# Substitutions in a helical minibinder against a Streptophyta CXXC motif protein

This site on a CXXC motif protein from Streptophyta posed a problem of mixed chemistry. Its strands and loops were rich in glutamate, with tyrosine, proline, valine and methionine set among the acids. A binder had to cover nonpolar surface while compensating any charged groups that it shielded from water.

Target sequence: MVNFMLMISAELENLTNLQPQGGVDDPNFPYFFKLKCGRCGEVSQKETCVSLNDTVPLPAGRGTTHLVQKCKFCASVSTVTMIPGKGKPLTQETTESGKFSPLMLFDCRGYEPIDFVFGTGWKVESLEGTKFENVDLSSGDFSEYDEKGECPVMISNLRATFDVVK

The starting design was a 67-residue minibinder that faced the site with two helices: YTDYQKLARIAQGMQELRAKYARLQAEIANPAGRTYEELSAELEQTGVNYKKNEYEFNKVLRRVLAQ

In silico complex, binder last:
Amino acid sequence: MVNFMLMISAELENLTNLQPQGGVDDPNFPYFFKLKCGRCGEVSQKETCVSLNDTVPLPAGRGTTHLVQKCKFCASVSTVTMIPGKGKPLTQETTESGKFSPLMLFDCRGYEPIDFVFGTGWKVESLEGTKFENVDLSSGDFSEYDEKGECPVMISNLRATFDVVK
Amino acid sequence: YTDYQKLARIAQGMQELRAKYARLQAEIANPAGRTYEELSAELEQTGVNYKKNEYEFNKVLRRVLAQ
């Protein structure tokens, strides 16, 4: 059993508070990433998608999880459980210092998550308070002109890691 | 926006800010109802916004020239 914190970073030009549309614990935000089997090391060909709102029963007990998946190579059954309450918006202050910000904690039993995919469903705001909704980061950037702030705003150099947490 | 479109929009923004800066300077010299403190604050912010546009313009331009 290993906990992984999804950590994100980006360059935020005249923007702050990059986060899922419904906040850091947005129940509908889809997290896409690949899984590496802890037993055999096989990496899934397809991206896995999980969200806080989409739960399934645990295979052999009481309770729920967010993913139950069998390794195609070694047949090992593994789970991924999301743990809300540990993330925060990516702020301009954090990115100016070159640091990563936590987004979501994953309790992974039998899997290692890798290769998080930035997609749609984000929000961000300008330093002047202009709100940008339903932002799509799948092309790796975002660019607009903030009419209220009289300046351009940009997101670029998107990066993500899954860091082991005790 | 394409990178060309981004450069064009930022250049337009810089032109608008230069014109605004000149209008604010003229109003400071011949006040028409706003206080010096109000005008001075807006003038300063206009200068800050111009520098933001200039920085982003040069960043996008370097990306275009590096292709």

All structures and outcomes here were computed by a model, and none was verified experimentally. Each variant was compared with its parent sequence, the best design up to that point.

## Asn53Ile

Asn53Ile, in the binder's second helix, was predicted to bind far more weakly. The asparagine had rested on target Pro152 and formed hydrogen bonds with target Tyr145 and the backbone of Glu150. The variant could not be placed reliably, plausibly because an isoleucine side chain cannot supply those bonds.

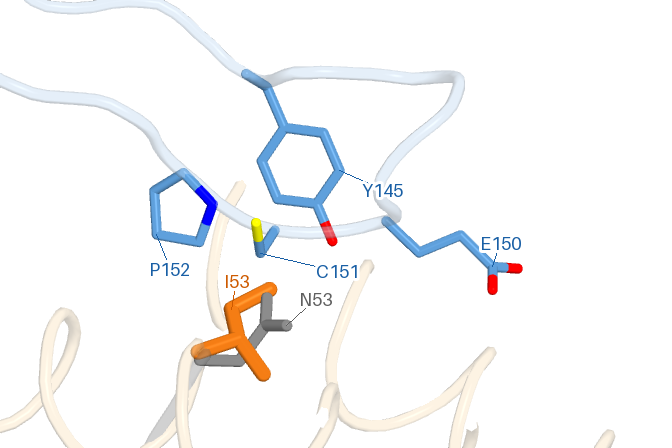
Asn53Ile laid onto the parent's pose, with the old side chain gray, the new one orange, and target Tyr145, Glu150, Cys151 and Pro152 blue. These views use one predicted model apiece and draw its polar contacts as dashes; the text follows the consensus of the predictions, so the two can differ.

## Arg9Lys

In the first helix, Arg9Lys was expected to reduce affinity sharply. The arginine had lain against target Tyr145 and formed a salt bridge with target Glu147, whereas lysine gave no dependable binding mode. Since the charge was retained, arginine's reach or its flat guanidinium group probably mattered.

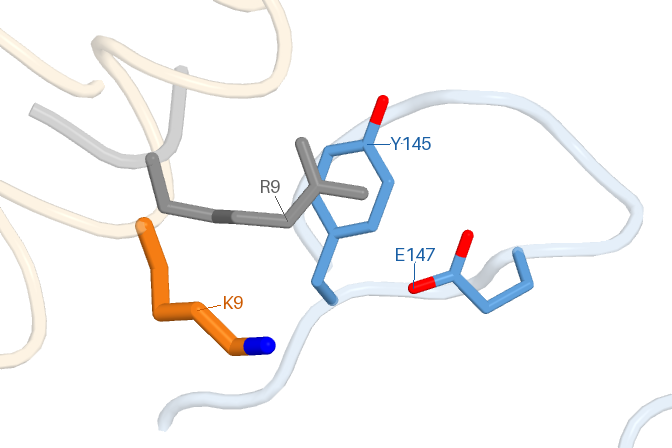
Arg9Lys with target Tyr145 and Glu147.

## Lys20Arg

Lys20Arg, farther along the same helix, underperformed in silico. The lysine had paired with target Glu150, and the variant's position on the target was uncertain. Arginine can also pair with glutamate, so its broader tip may have suited the local geometry less well.

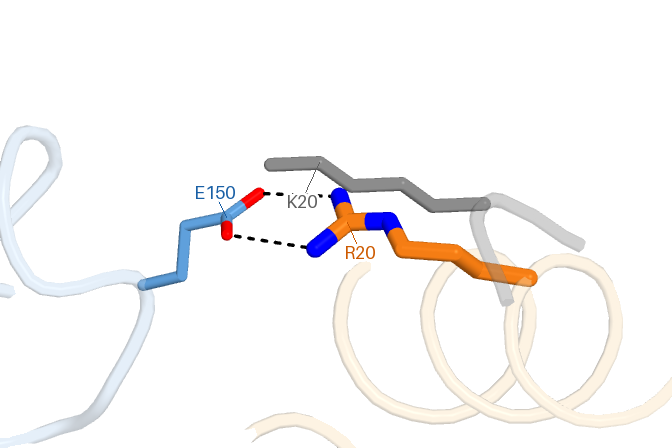
Lys20Arg with target Glu150.

## Asn53Asp

Predicted binding was much weaker with Asn53Asp, and no convincing complex emerged. Aspartate has nearly the shape of asparagine but cannot donate a side-chain hydrogen bond. It probably disrupted the bonding to target Tyr145 and the Glu150 backbone while bringing negative charge to an acidic surface.

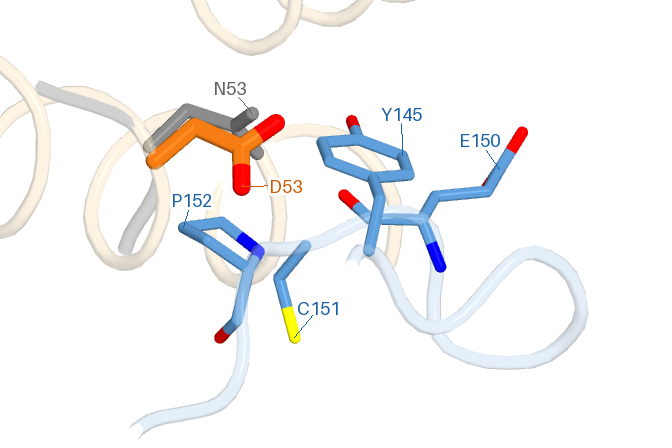
Asn53Asp laid onto the parent's pose, with target Tyr145, Glu150, Cys151 and Pro152.

## Asn49Lys

Asn49Lys, in the second helix, was predicted to diminish binding. The asparagine had sat against target Glu150, hydrogen bonding to it and to the backbone of target Gly149. The lysine's contacts could not be assigned, but added positive charge apparently did not make up for a short amide fitted to this loop.

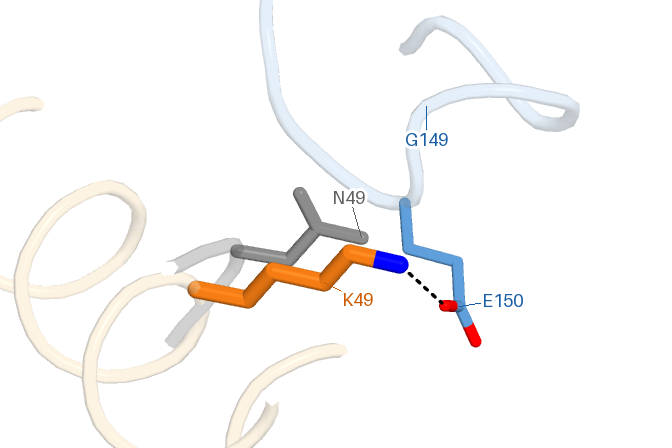
Asn49Lys with target Gly149 and Glu150.

## Arg9Tyr

The Arg9Tyr variant underperformed by a wide margin in silico and had no trustworthy pose. A tyrosine ring might in principle replace arginine against target Tyr145, but it cannot form the salt bridge with target Glu147, a likely part of the cost.

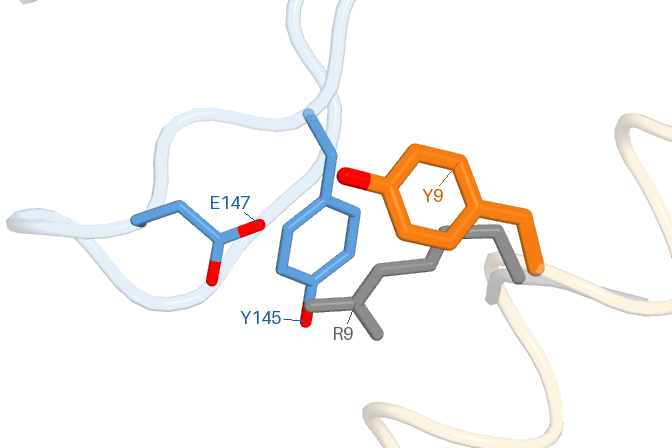
Arg9Tyr laid onto the parent's pose, with target Tyr145 and Glu147.

## Gly13Asp

Gly13Asp was expected to reduce affinity greatly. This glycine in the first helix had only grazed target Tyr145, and the variant's placement was unresolved. Glycine may have left clearance for the target's ring, whereas aspartate would add both bulk and an unfavorable charge.

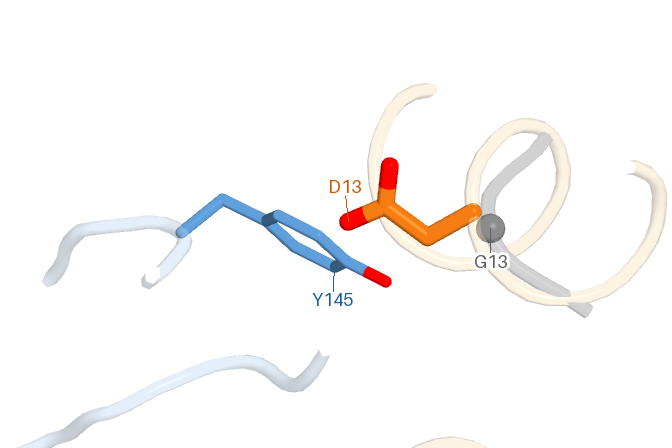
Gly13Asp laid onto the parent's pose, with target Tyr145.

## Leu17Ile

With Leu17Ile, the design was predicted to bind far more weakly. The leucine, in the first helix, had leaned on target Glu150, while its isomer yielded no reliable arrangement. Branching closer to the backbone might have disturbed the fit or the helix, although the contacts did not explain so large an effect.

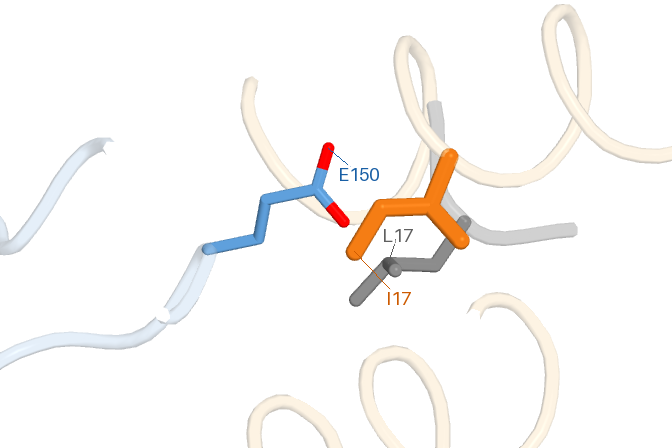
Leu17Ile with target Glu150.

## Lys20His

Lys20His was predicted to diminish binding severely, and it left the binding mode in doubt. Histidine is shorter than lysine and mostly neutral, so it probably could not maintain the salt bridge to target Glu150. Together with the milder loss for arginine, this suggested that both charge and shape counted here.

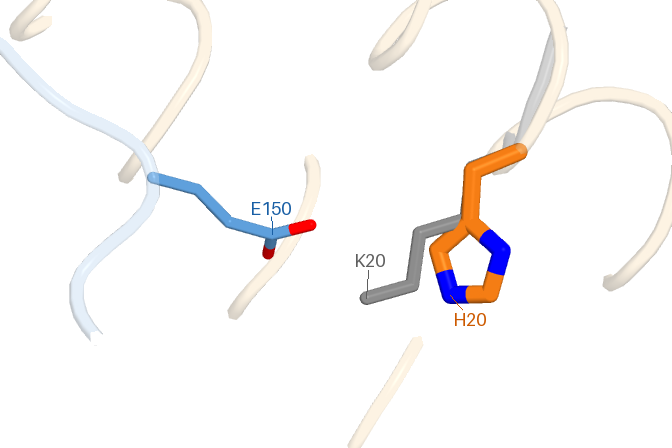
Lys20His laid onto the parent's pose, with target Glu150.

## Tyr55Ile

Tyr55Ile outperformed the starting design in silico and became the parent sequence. The tyrosine, in the second helix, had only brushed target Glu13, and isoleucine made no consistent contact with the target. The contacts therefore did not account for the gain.

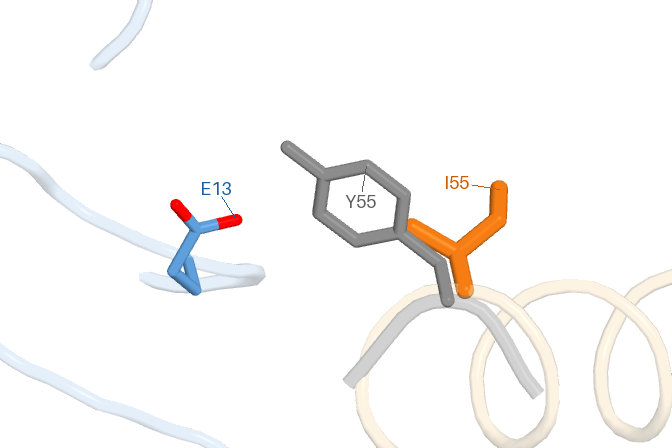
Tyr55Ile with target Glu13.

## Lys6Phe

Added to that parent, Lys6Phe was predicted to bind much more tightly and was carried forward. The lysine, early in the first helix, had touched target Met154 in the parent sequence. Phenylalanine kept that contact and also covered target Ser143, Glu144 and Pro152.

Elsewhere, binder Tyr1 came to rest on target Glu144, and binder Val60 on target Met154. A broad, nonpolar ring probably buried this part of the strands better than a flexible, charged chain had, despite the surrounding acids.

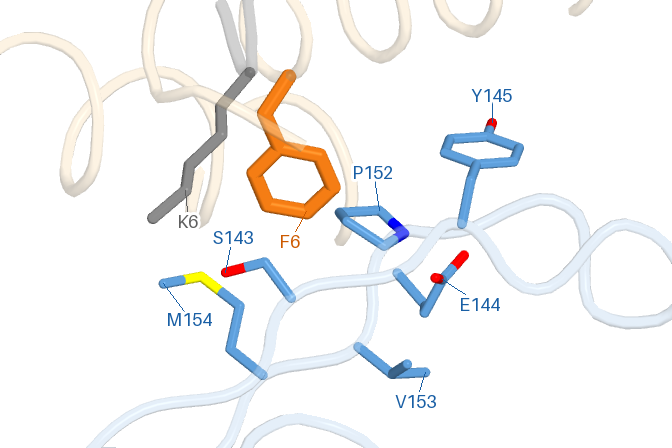
Lys6Phe with target Ser143, Glu144, Tyr145, Pro152, Val153 and Met154.

## Arg9Tyr in the Lys6Phe and Tyr55Ile background

Predicted binding was again far weaker with Arg9Tyr. Arginine had still engaged target Tyr145 and Glu147 in the parent sequence, but tyrosine found no lasting partner. The packing added by binder Phe6 apparently had not made the arginine dispensable.

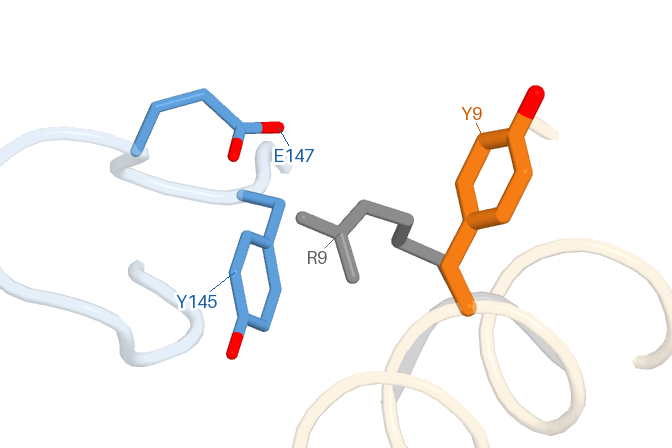
Arg9Tyr with target Tyr145 and Glu147.

## Lys52Trp

Lys52Trp, in the second helix, was expected to reduce affinity and was not kept. The lysine had lain against target Cys151, whereas tryptophan did not settle on the target. Binder Glu56 also lost its packing against target Glu13. The bulky ring may have fitted poorly where a slender chain had been accommodated.

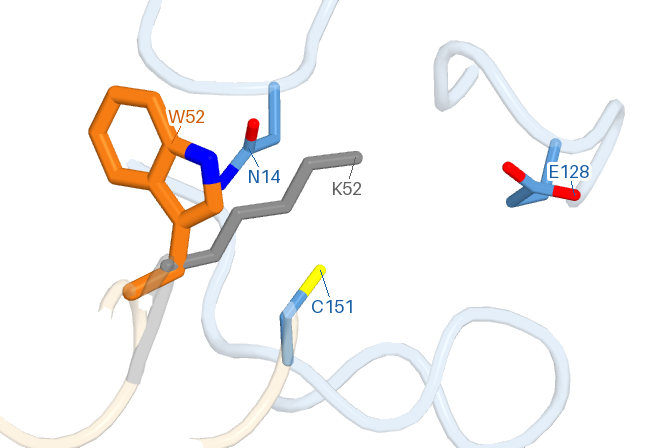
Lys52Trp with target Asn14, Glu128 and Cys151.

## Lys59Ser

Lys59Ser left predicted binding about the same, so the parent sequence was retained. The lysine, late in the second helix, had formed a salt bridge with target Glu13, and serine put no persistent contact in its place. That bridge seemed to contribute little in this background, perhaps because water competed for both charges.

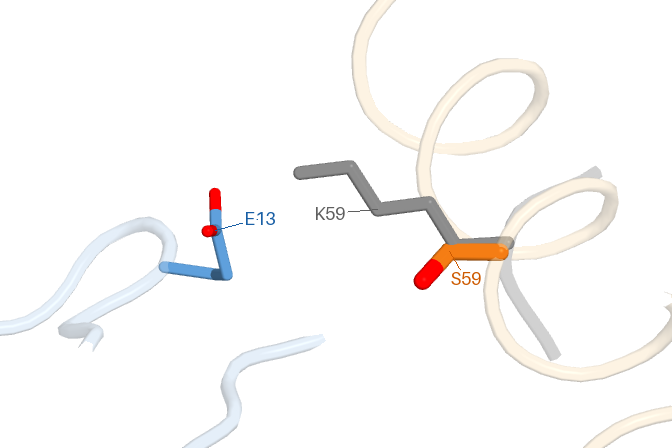
Lys59Ser with target Glu13.

## Asn53Phe

Asn53Phe heavily underperformed the parent sequence in silico. The binder adopted a different pose, with phenylalanine on target Pro152 and Met154, and this position no longer hydrogen bonded to target Tyr145 or the Glu150 backbone. As with isoleucine and aspartate, the result suggested that the neutral amide helped to hold the binder in register.

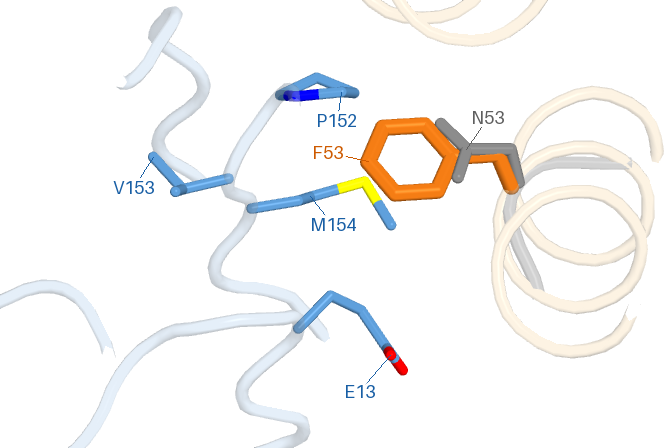
Asn53Phe with the parent binder laid onto the new pose, showing target Glu13, Pro152, Val153 and Met154.

## Glu56Leu

Glu56Leu, in the second helix, was predicted to boost binding and was kept. The glutamate had packed against target Glu13 and Pro152, with its negative charge close to that of Glu13. Leucine preserved the packing and extended it to target Val153 and Met154.

Binder Lys59 also gained a salt bridge with target Glu11 and contact with target Met154, while binder Arg63 paired with target Asp141. Relief of repulsion and better nonpolar coverage probably both helped, although this substitution could not separate them.

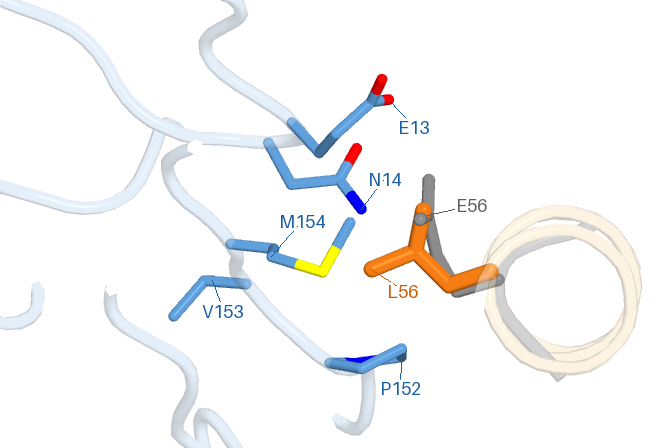
Glu56Leu with target Glu13, Asn14, Pro152, Val153 and Met154.

## The design with Lys6Phe, Tyr55Ile and Glu56Leu

The best design overall carried Lys6Phe, Tyr55Ile and Glu56Leu. It was predicted to bind far more tightly than the starting design, and its interface was modelled with confidence.

Final sequence: YTDYQFLARIAQGMQELRAKYARLQAEIANPAGRTYEELSAELEQTGVNYKKNEILFNKVLRRVLAQ

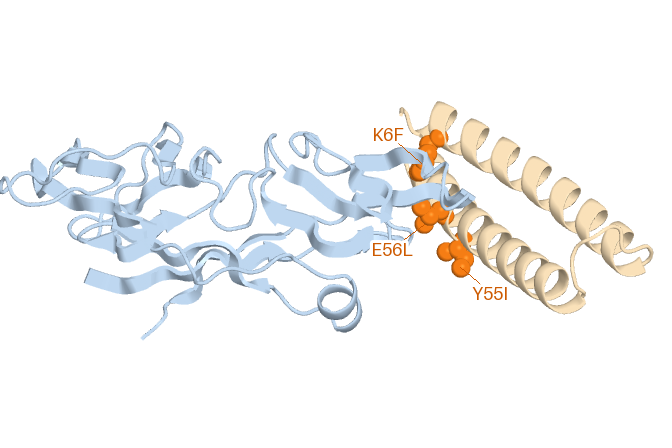
The whole final complex, with the target pale blue, the binder pale orange, and side chains that differ from the start as orange spheres.

## What the predictions favored at this site

Around the target's stretch from Tyr145 to Glu150, the predictions favored closely matched side chains. On the binder, these were arginine at 9 for target Tyr145 and Glu147, lysine at 20 and leucine at 17 for target Glu150, and asparagines at 49 and 53 for hydrogen bonds to both backbone and side chains. Glycine was preferred to aspartate at binder position 13, and lysine to tryptophan at 52.

Over the target's strand from Pro152 to Met154, they favored nonpolar coverage, with an aromatic ring at binder position 6 and leucine at 56. Binder Ile10 also contacted this patch but was never varied. Isoleucine was preferred to tyrosine at binder position 55 for no evident reason, and position 59 tolerated serine in the one background tested.

The predictions argued against acidic side chains near the target's glutamates, against replacing the hydrogen-bonding amides, and against treating similar residues as interchangeable. They favored positive charge where its shape suited a specific partner, and hydrophobic side chains where the target offered proline, valine and methionine.